# Changes to a minibinder against a thioesterase-like protein

The target was a thioesterase-like protein from Alphaproteobacteria.

Target sequence: MTHAAPLGLWQETIRSEWTDYNRHMNVAYYTLVFDHAVDEFFSYVGLGRNYRETTTGSTFAVEHHITYNKEVVEGDEVRCETRLVGYDDKRIHHYHEMFHVGEGYLAATCEFLSLHVDLSTRRVSPFPTEKLDTLSDLLTAHSVLPEIENLGRIIKTPAPK

Starting binder: QFEFESFEEAERAFLFYQQLEMEFARELLEGDGDDGDDDEEFLEFFEFIDDLRDHLYAFFRNR

This is the structural model for those sequences.
């Protein structure tokens, strides 16, 4: 299967209920939009709800890091781009960018580390071989993408002058 | 089962459950599964998280 590089799996319109007094989207809803993109990503690689309902496997987020680059307001349309950064036998490192559709700017980024668990044993477990094959193909397809400049960066403490 | 009276309440619940999921996953990653006698508690927790996530998504999508 040919994979887009990056994937474009989620798009939605910002609702008024998601905005504050200044009509800017609250940070919680940036996270919600990314969570939807993550759900679509896991569905895309065959590790989403259908996988959990038909097997004993599931995935959980271990950590994520979000940057907020520019505001979006009620009525704006945003789209998410998703790329696979890396994986091993039990973990997936994936990265998402939220773009304002009308103006094209990068609104936010989100980096995730997710863990595969076998619910029947209650333990971290290897992905099934066919899923590792899917991840291998996807990683190869995404290897052509430019390096992510802020990947793995921590907050840098400012110092007074 | 889950009822939210405001978007603010649902926002707090959503952020809480993201944090809870991450703490749970980290404990699984760091532990060797030596608490294997708690099968029912583990599954109940997972089902609780999944159910809450579904209710939160329905709340946010319907508004």
């Amino acid at each position: 299967m040919t994979h887009a590089a990056p994937l474009g799996l989620w798009q939605e319109t910002i609702r008024s209920e998601w905005t504050d007094y200044n009509r800017h989207m609250n940070v919680a809803y940036y996270t919600l939009v990314f969570d939807h993109a993550v759900d679509e990503f896991f569905s895309y690689v065959g590790l989403g709800r259908n996988y959990r309902e038909t097997t004993t496997g599931s995935t959980f987020a271990v950590e994520h890091h979000i940057t907020y680059n520019k505001e979006v307001v009620e009525g704006d349309e945003v789209r998410c781009e998703t790329r696979l950064v890396g994986y091993d036998d039990k973990r997936i490192h994936h990265y998402h960018e939220m773009f304002h559709v009308g103006e094209g700017y990068l609104a936010a980024t989100c980096e995730f580390l997710s863990l595969h668990v076998d619910l029947s044993t209650r333990r971290v477990s290897p992905f099934p071989t066919e899923k590792l094959d899917t991840l291998s193909d996807l990683l190869t397809a995404h290897s052509v993408l430019p390096e992510i400049e802020n990947l793995g960066r921590i907050i840098k403490t400012p110092a007074p002058k | 089962q889950f009822e939210f009276e405001s978007f603010e309440e649902a926002e707090r619940a959503f952020l809480f459950y993201q944090q809870l999921e991450m703490e749970f996953a980290r404990e699984l990653l760091e532990g060797d599964g030596d608490d294997g006698d708690d099968d029912e508690e583990f599954l109940e927790f997972f089902e609780f998280i999944d159910d809450l996530r579904d209710h939160l998504y329905a709340f946010f999508r319907n508004r």

Every structure and binding outcome here was computed, and nothing was measured.

## E21R

What E21R did to predicted binding was weaken it. In the binder's first helix, E21 had rested against target strand residues F60 and A61 and hydrogen bonded to the A61 backbone. The arginine candidate could not be placed reliably. Arginine's side chain donates hydrogen bonds where glutamate's accepts them, which probably suited that backbone poorly.

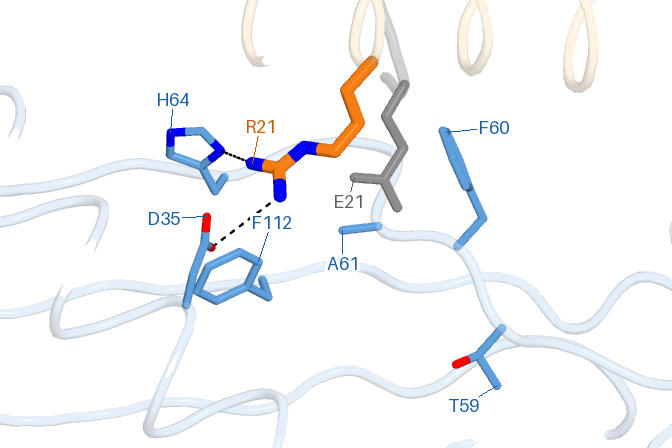
E21R near target T59, F60 and A61, with the old side chain gray, the new one orange and target residues blue. The close-ups each come from a single predicted structure, whose polar contacts are dashed; only those that persist from model to model count as bonds in the text.

## F14Q

With F14Q, the binder was expected to bind less tightly. F14, also in the first helix, had lain against T31, L32 and D35 on a target helix. Glutamine gave no trustworthy binding position, perhaps because a flexible, polar side chain could not replace the ring's broad nonpolar surface.

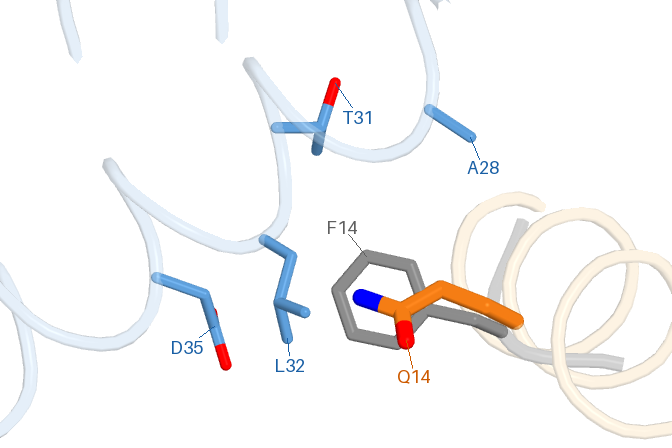
F14Q overlaid on the earlier design's pose, beside target A28, T31, L32 and D35.

## A25L

With A25L in place, predicted binding was weaker than for the running best. Binder A25 had touched V62 on the target strand, and the leucine candidate's placement was uncertain. There was likely too little room for a larger side chain.

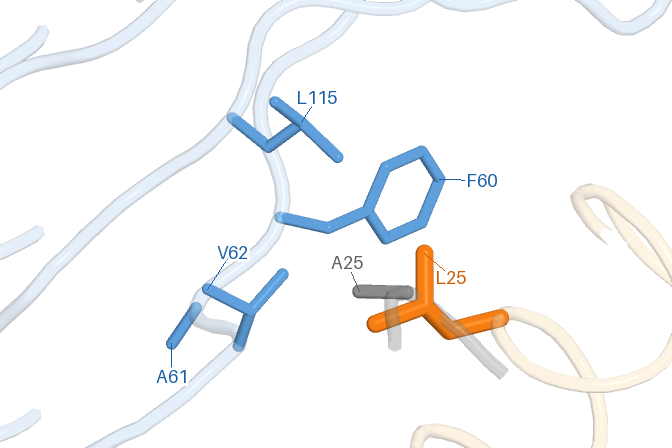
A25L near target F60, A61, V62 and L115.

## E27R and R61E

What E27R and R61E together did to predicted binding was strengthen it, and this candidate became the running best. Binder position 27 had no lasting target contact either way. R61, in the second helix, had grazed target W10, R15 and H36, while E61 made no consistent contact. Removing a positive charge near target R15 may have helped, but the contacts did not explain the gain or single out either change.

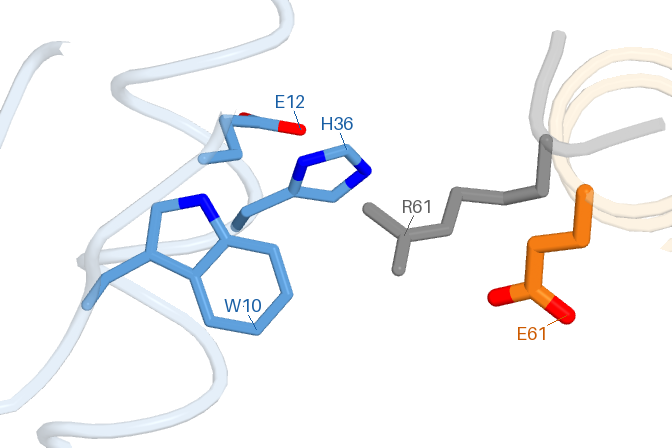
R61E near target W10, E12 and H36.

## D50E and R63L

With D50E and R63L, the binder was expected to bind less tightly. Binder D50 had formed a salt bridge with target R52, which the longer E50 only brushed. At the binder's tail, L63 leaned against target R15, replacing R63's backbone hydrogen bond to it. Binder F46 also lost contact with R52. Losing the polar interactions plausibly hurt, though either change could have been responsible.

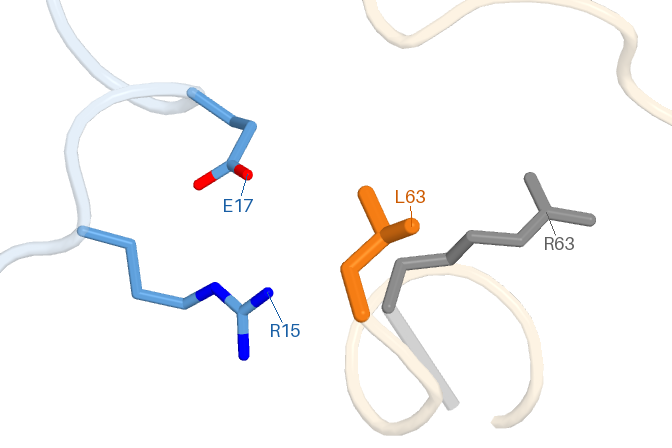
R63L beside target R15 and E17.

## D54A

With D54A in place, predicted binding was about the same, and the running best stayed. D54, in the binder's second helix, had only skimmed target R49, and alanine made no regular contact, so there was apparently little to lose.

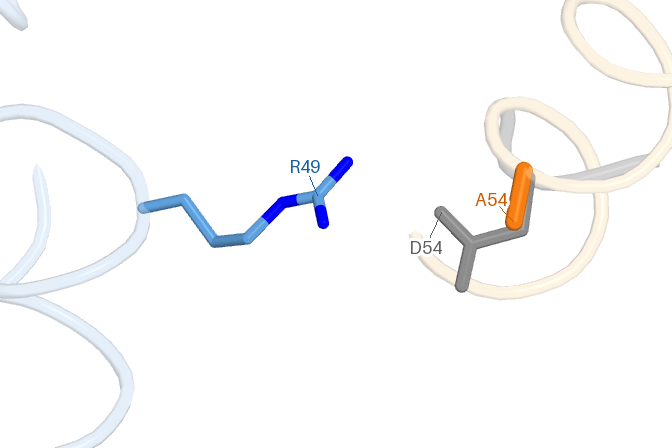
D54A beside target R49.

## E21D

What E21D did to predicted binding was weaken it sharply. The contacts of binder E21 with target F60 and A61 gave way to an uncertain placement. Aspartate kept the charge but was one carbon shorter. Together with E21R, this suggested that the A61 backbone needed an acceptor with glutamate's reach.

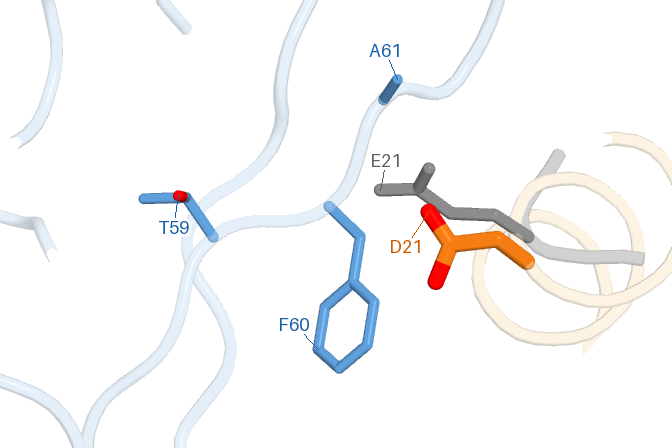
E21D near target T59, F60 and A61.

## R63H

With R63H, the binder was expected to bind more tightly, so the change was kept. The binder's last residue retained its backbone hydrogen bond to target R15, while binder F7 lost contact with target W18 and binder F46 with target R52. Those contacts did not account for the gain. A mostly neutral histidine may simply have sat more comfortably beside R15 than another arginine.

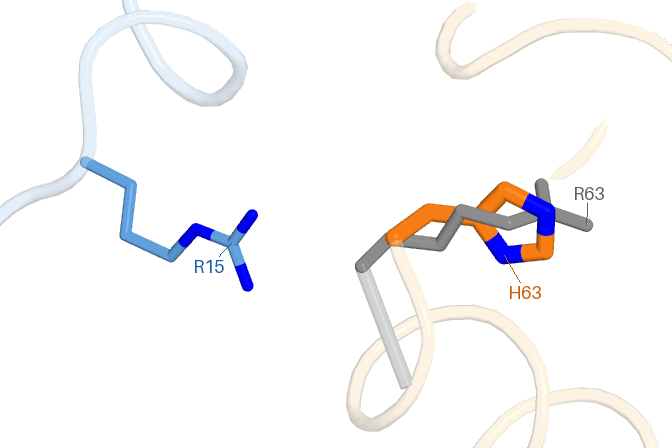
R63H beside target R15.

## R53E

With R53E in place, predicted binding was weaker than for the running best. From the binder's second helix, R53 had formed salt bridges with target D35 and D39, whereas E53 only grazed target R52. Binder Q18 lost a hydrogen bond to target T31 and binder Y57 left target L32, although binder L43 picked up target R122. Facing the aspartates with another acid was the likely problem.

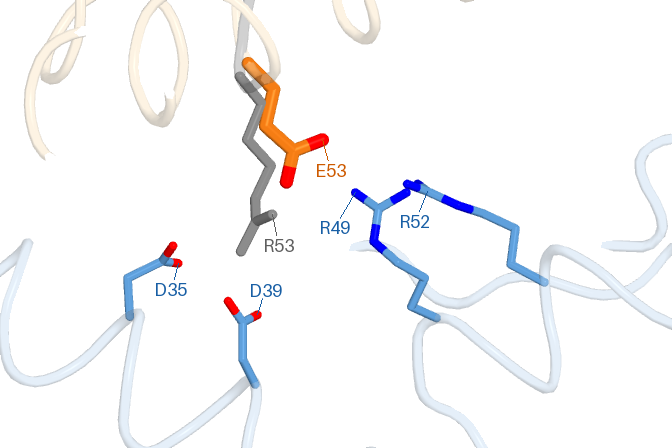
R53E among target D35, D39, R49 and R52.

## F48Y

What F48Y did to predicted binding was leave it roughly as it was, and it was not kept. Neither ring at binder position 48 touched the target consistently, so the added hydroxyl had no evident partner there. Binder L29 gained contact with target V62, without apparent benefit.

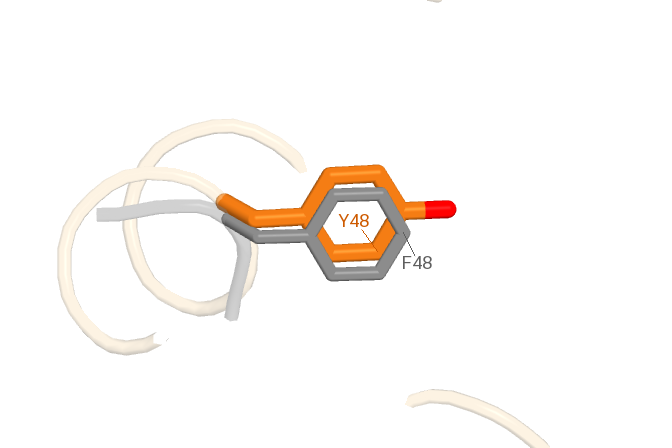
F48Y, with no target residue close enough to draw.

## E11M and D38S

With E11M and D38S, the binder was expected to bind more tightly, making this the running best. Binder E11 had hydrogen bonded to target N26 and touched A28 and Y29. Methionine gave up that bond but extended the packing to target L32, a sensible fit for a largely nonpolar patch. Binder S38 made a backbone hydrogen bond to target R122, where D38 had no stable contact.

Elsewhere, binder F7 and Y57 gained packing against target W18 and D35, respectively, while binder Q18 and Y57 lost target T31 and L32. Neither change could be credited alone.

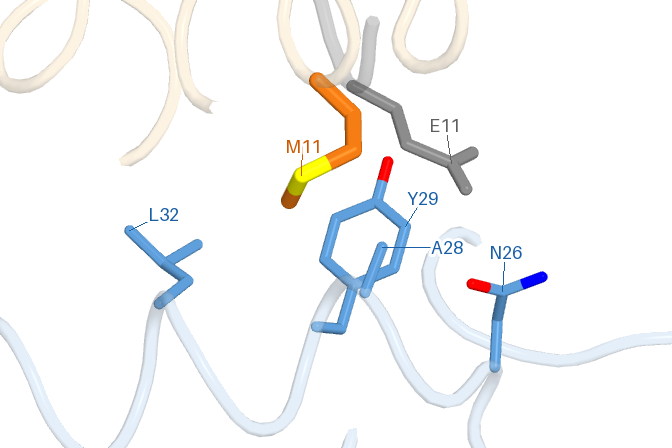
E11M beside target N26, A28, Y29 and L32.

## F14Y

With F14Y in place, predicted binding was weaker than for the running best. Tyrosine still lay against target L32 and D35 and added a hydrogen bond to D35, but lost T31. Binder Q18 gained hydrogen bonds to target T31 and D35, binder Y57 switched from target D35 to D39, and binder M11 came off target L32. The hydroxyl seemed to disturb its neighbors more than the new bonds repaid.

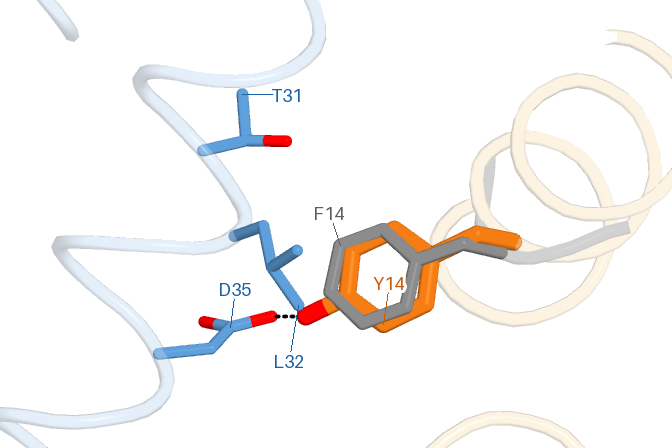
F14Y beside target T31, L32 and D35.

## R53H

What R53H did to predicted binding was leave it about the same, so arginine stayed. Binder R53 had bridged to target D35 and D39, but also sat near the positive target R49 and R52. H53 hydrogen bonded to D35, and binder Y57 gained hydrogen bonds to target D39 and the H36 backbone. These bonds and reduced repulsion may have offset the lost salt bridges, without the acid that R53E had introduced.

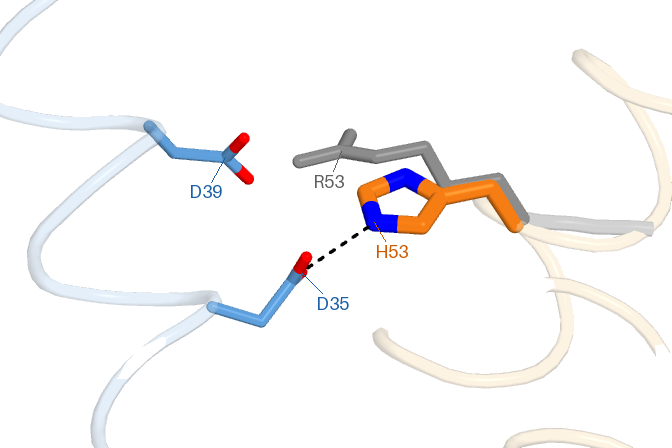
R53H beside target D35 and D39.

## L43D

With L43D, the binder was expected to bind more tightly, and the change was carried forward. L43, in the binder's second helix, had no persistent target contact. Aspartate formed a salt bridge with target R122, and binder D39 added a backbone hydrogen bond to the same residue. An acid evidently suited that arginine better than leucine had.

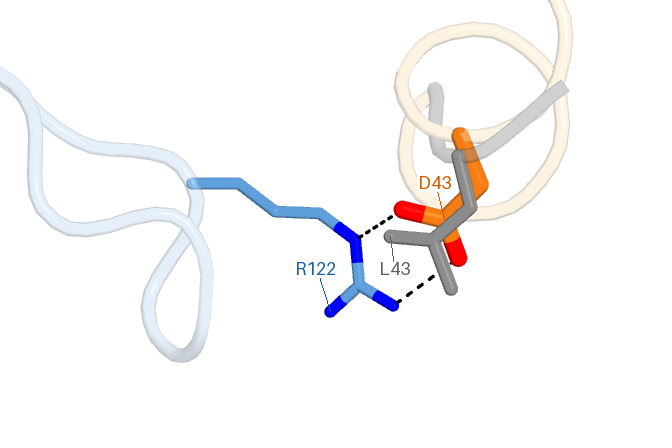
L43D beside target R122.

## F14S

With F14S in place, predicted binding was far weaker than for the running best. Where the binder's ring had covered target T31, L32 and D35, serine only brushed D35. Binder R53 lost its salt bridges and binder F46 left target R52, though binder Q18 regained its bond to target T31. Removing the ring probably left a gap that loosened the wider interface.

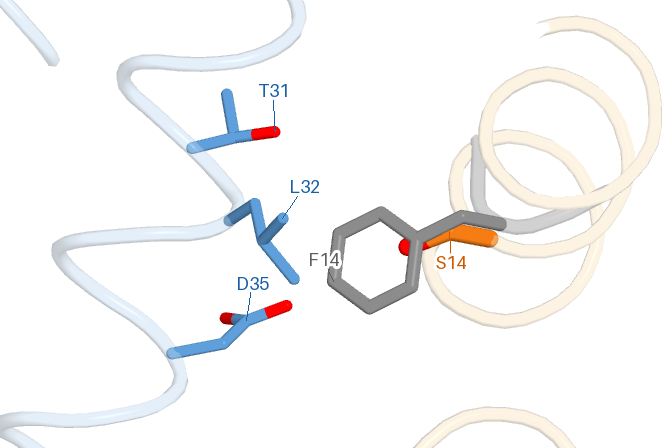
F14S beside target T31, L32 and D35.

## M11E and Q18A

What M11E and Q18A did to predicted binding was weaken it. Binder E11 restored the hydrogen bond to target N26 and kept A28 and Y29, but lost L32, which binder Y57 now touched. Binder A18 gave up glutamine's light contacts with target T31, D35 and H64. This fit a preference for methionine at position 11, though Q18A could have contributed.

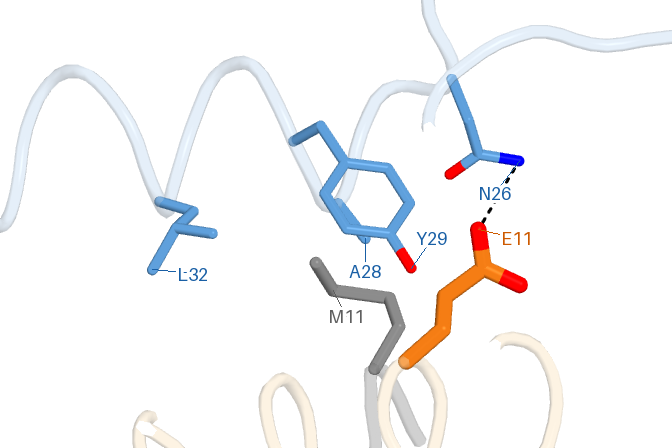
M11E beside target N26, A28, Y29 and L32.

## F14Y and F24M

With F14Y and F24M, the binder was expected to bind much less tightly. Binder Y14 again lost target T31 and hydrogen bonded to D35, while binder M24 touched target F60, as F24 had. Binder M11 lost target L32, and binder M22 lost target A61 and E63. New contacts from binder Q18, L28 and Y57 did not compensate. F14Y alone had cost less on an earlier running best, hinting that the ring at position 24 mattered too.

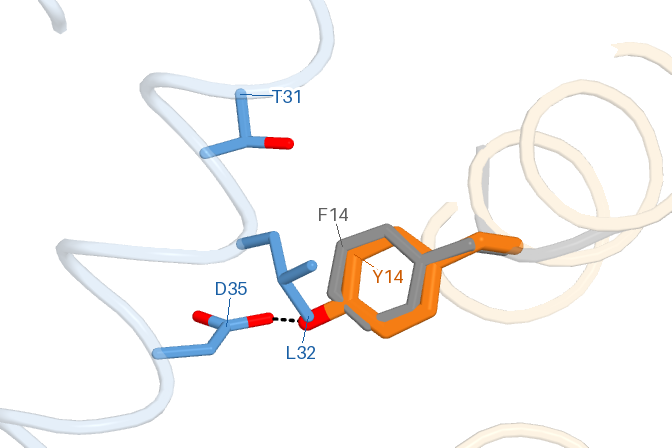
F14Y against target T31, L32 and D35.

## The overall best design

The best design was the L43D candidate, which also carried E11M, E27R, D38S, R61E and R63H. It had a confidently modelled interface and was predicted to bind far better than the start.

Final binder: QFEFESFEEAMRAFLFYQQLEMEFARRLLEGDGDDGDSDEEFDEFFEFIDDLRDHLYAFFENH

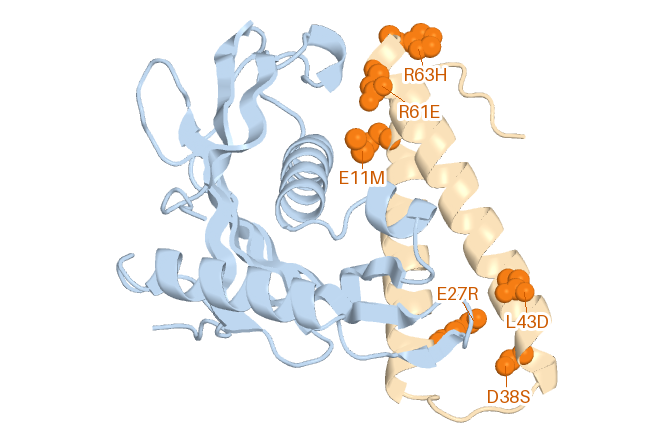
The final complex, with the target pale blue, the binder pale orange and side chains that differ from the start as orange spheres.

## What this target wants from a binder

On the binder's first helix, the predictions favored phenylalanine at 14 against target T31, L32 and D35, glutamate at 21 to reach the target A61 backbone, and a small residue at 25 against target V62. Methionine at 11 and phenylalanine at 24 looked suitable, though both were tested only alongside other changes. Binder F7, L15, M22, L28, L29, F42, F46, Y57 and F60 supplied further packing but were never varied.

On the second helix, they favored acids near target arginines: binder D43, alongside D39, at target R122, and probably D50 at target R52. Binder D54 bridged to target R49 in the final model, although it had been dispensable earlier. Position 53 did comparably with arginine or histidine facing target D35, and histidine was preferred at the binder's tail beside target R15.

The predictions argued against shrinking binder F14 or adding polarity to it, shortening E21 or reversing its charge, enlarging A25 to leucine, and placing an acid at position 53.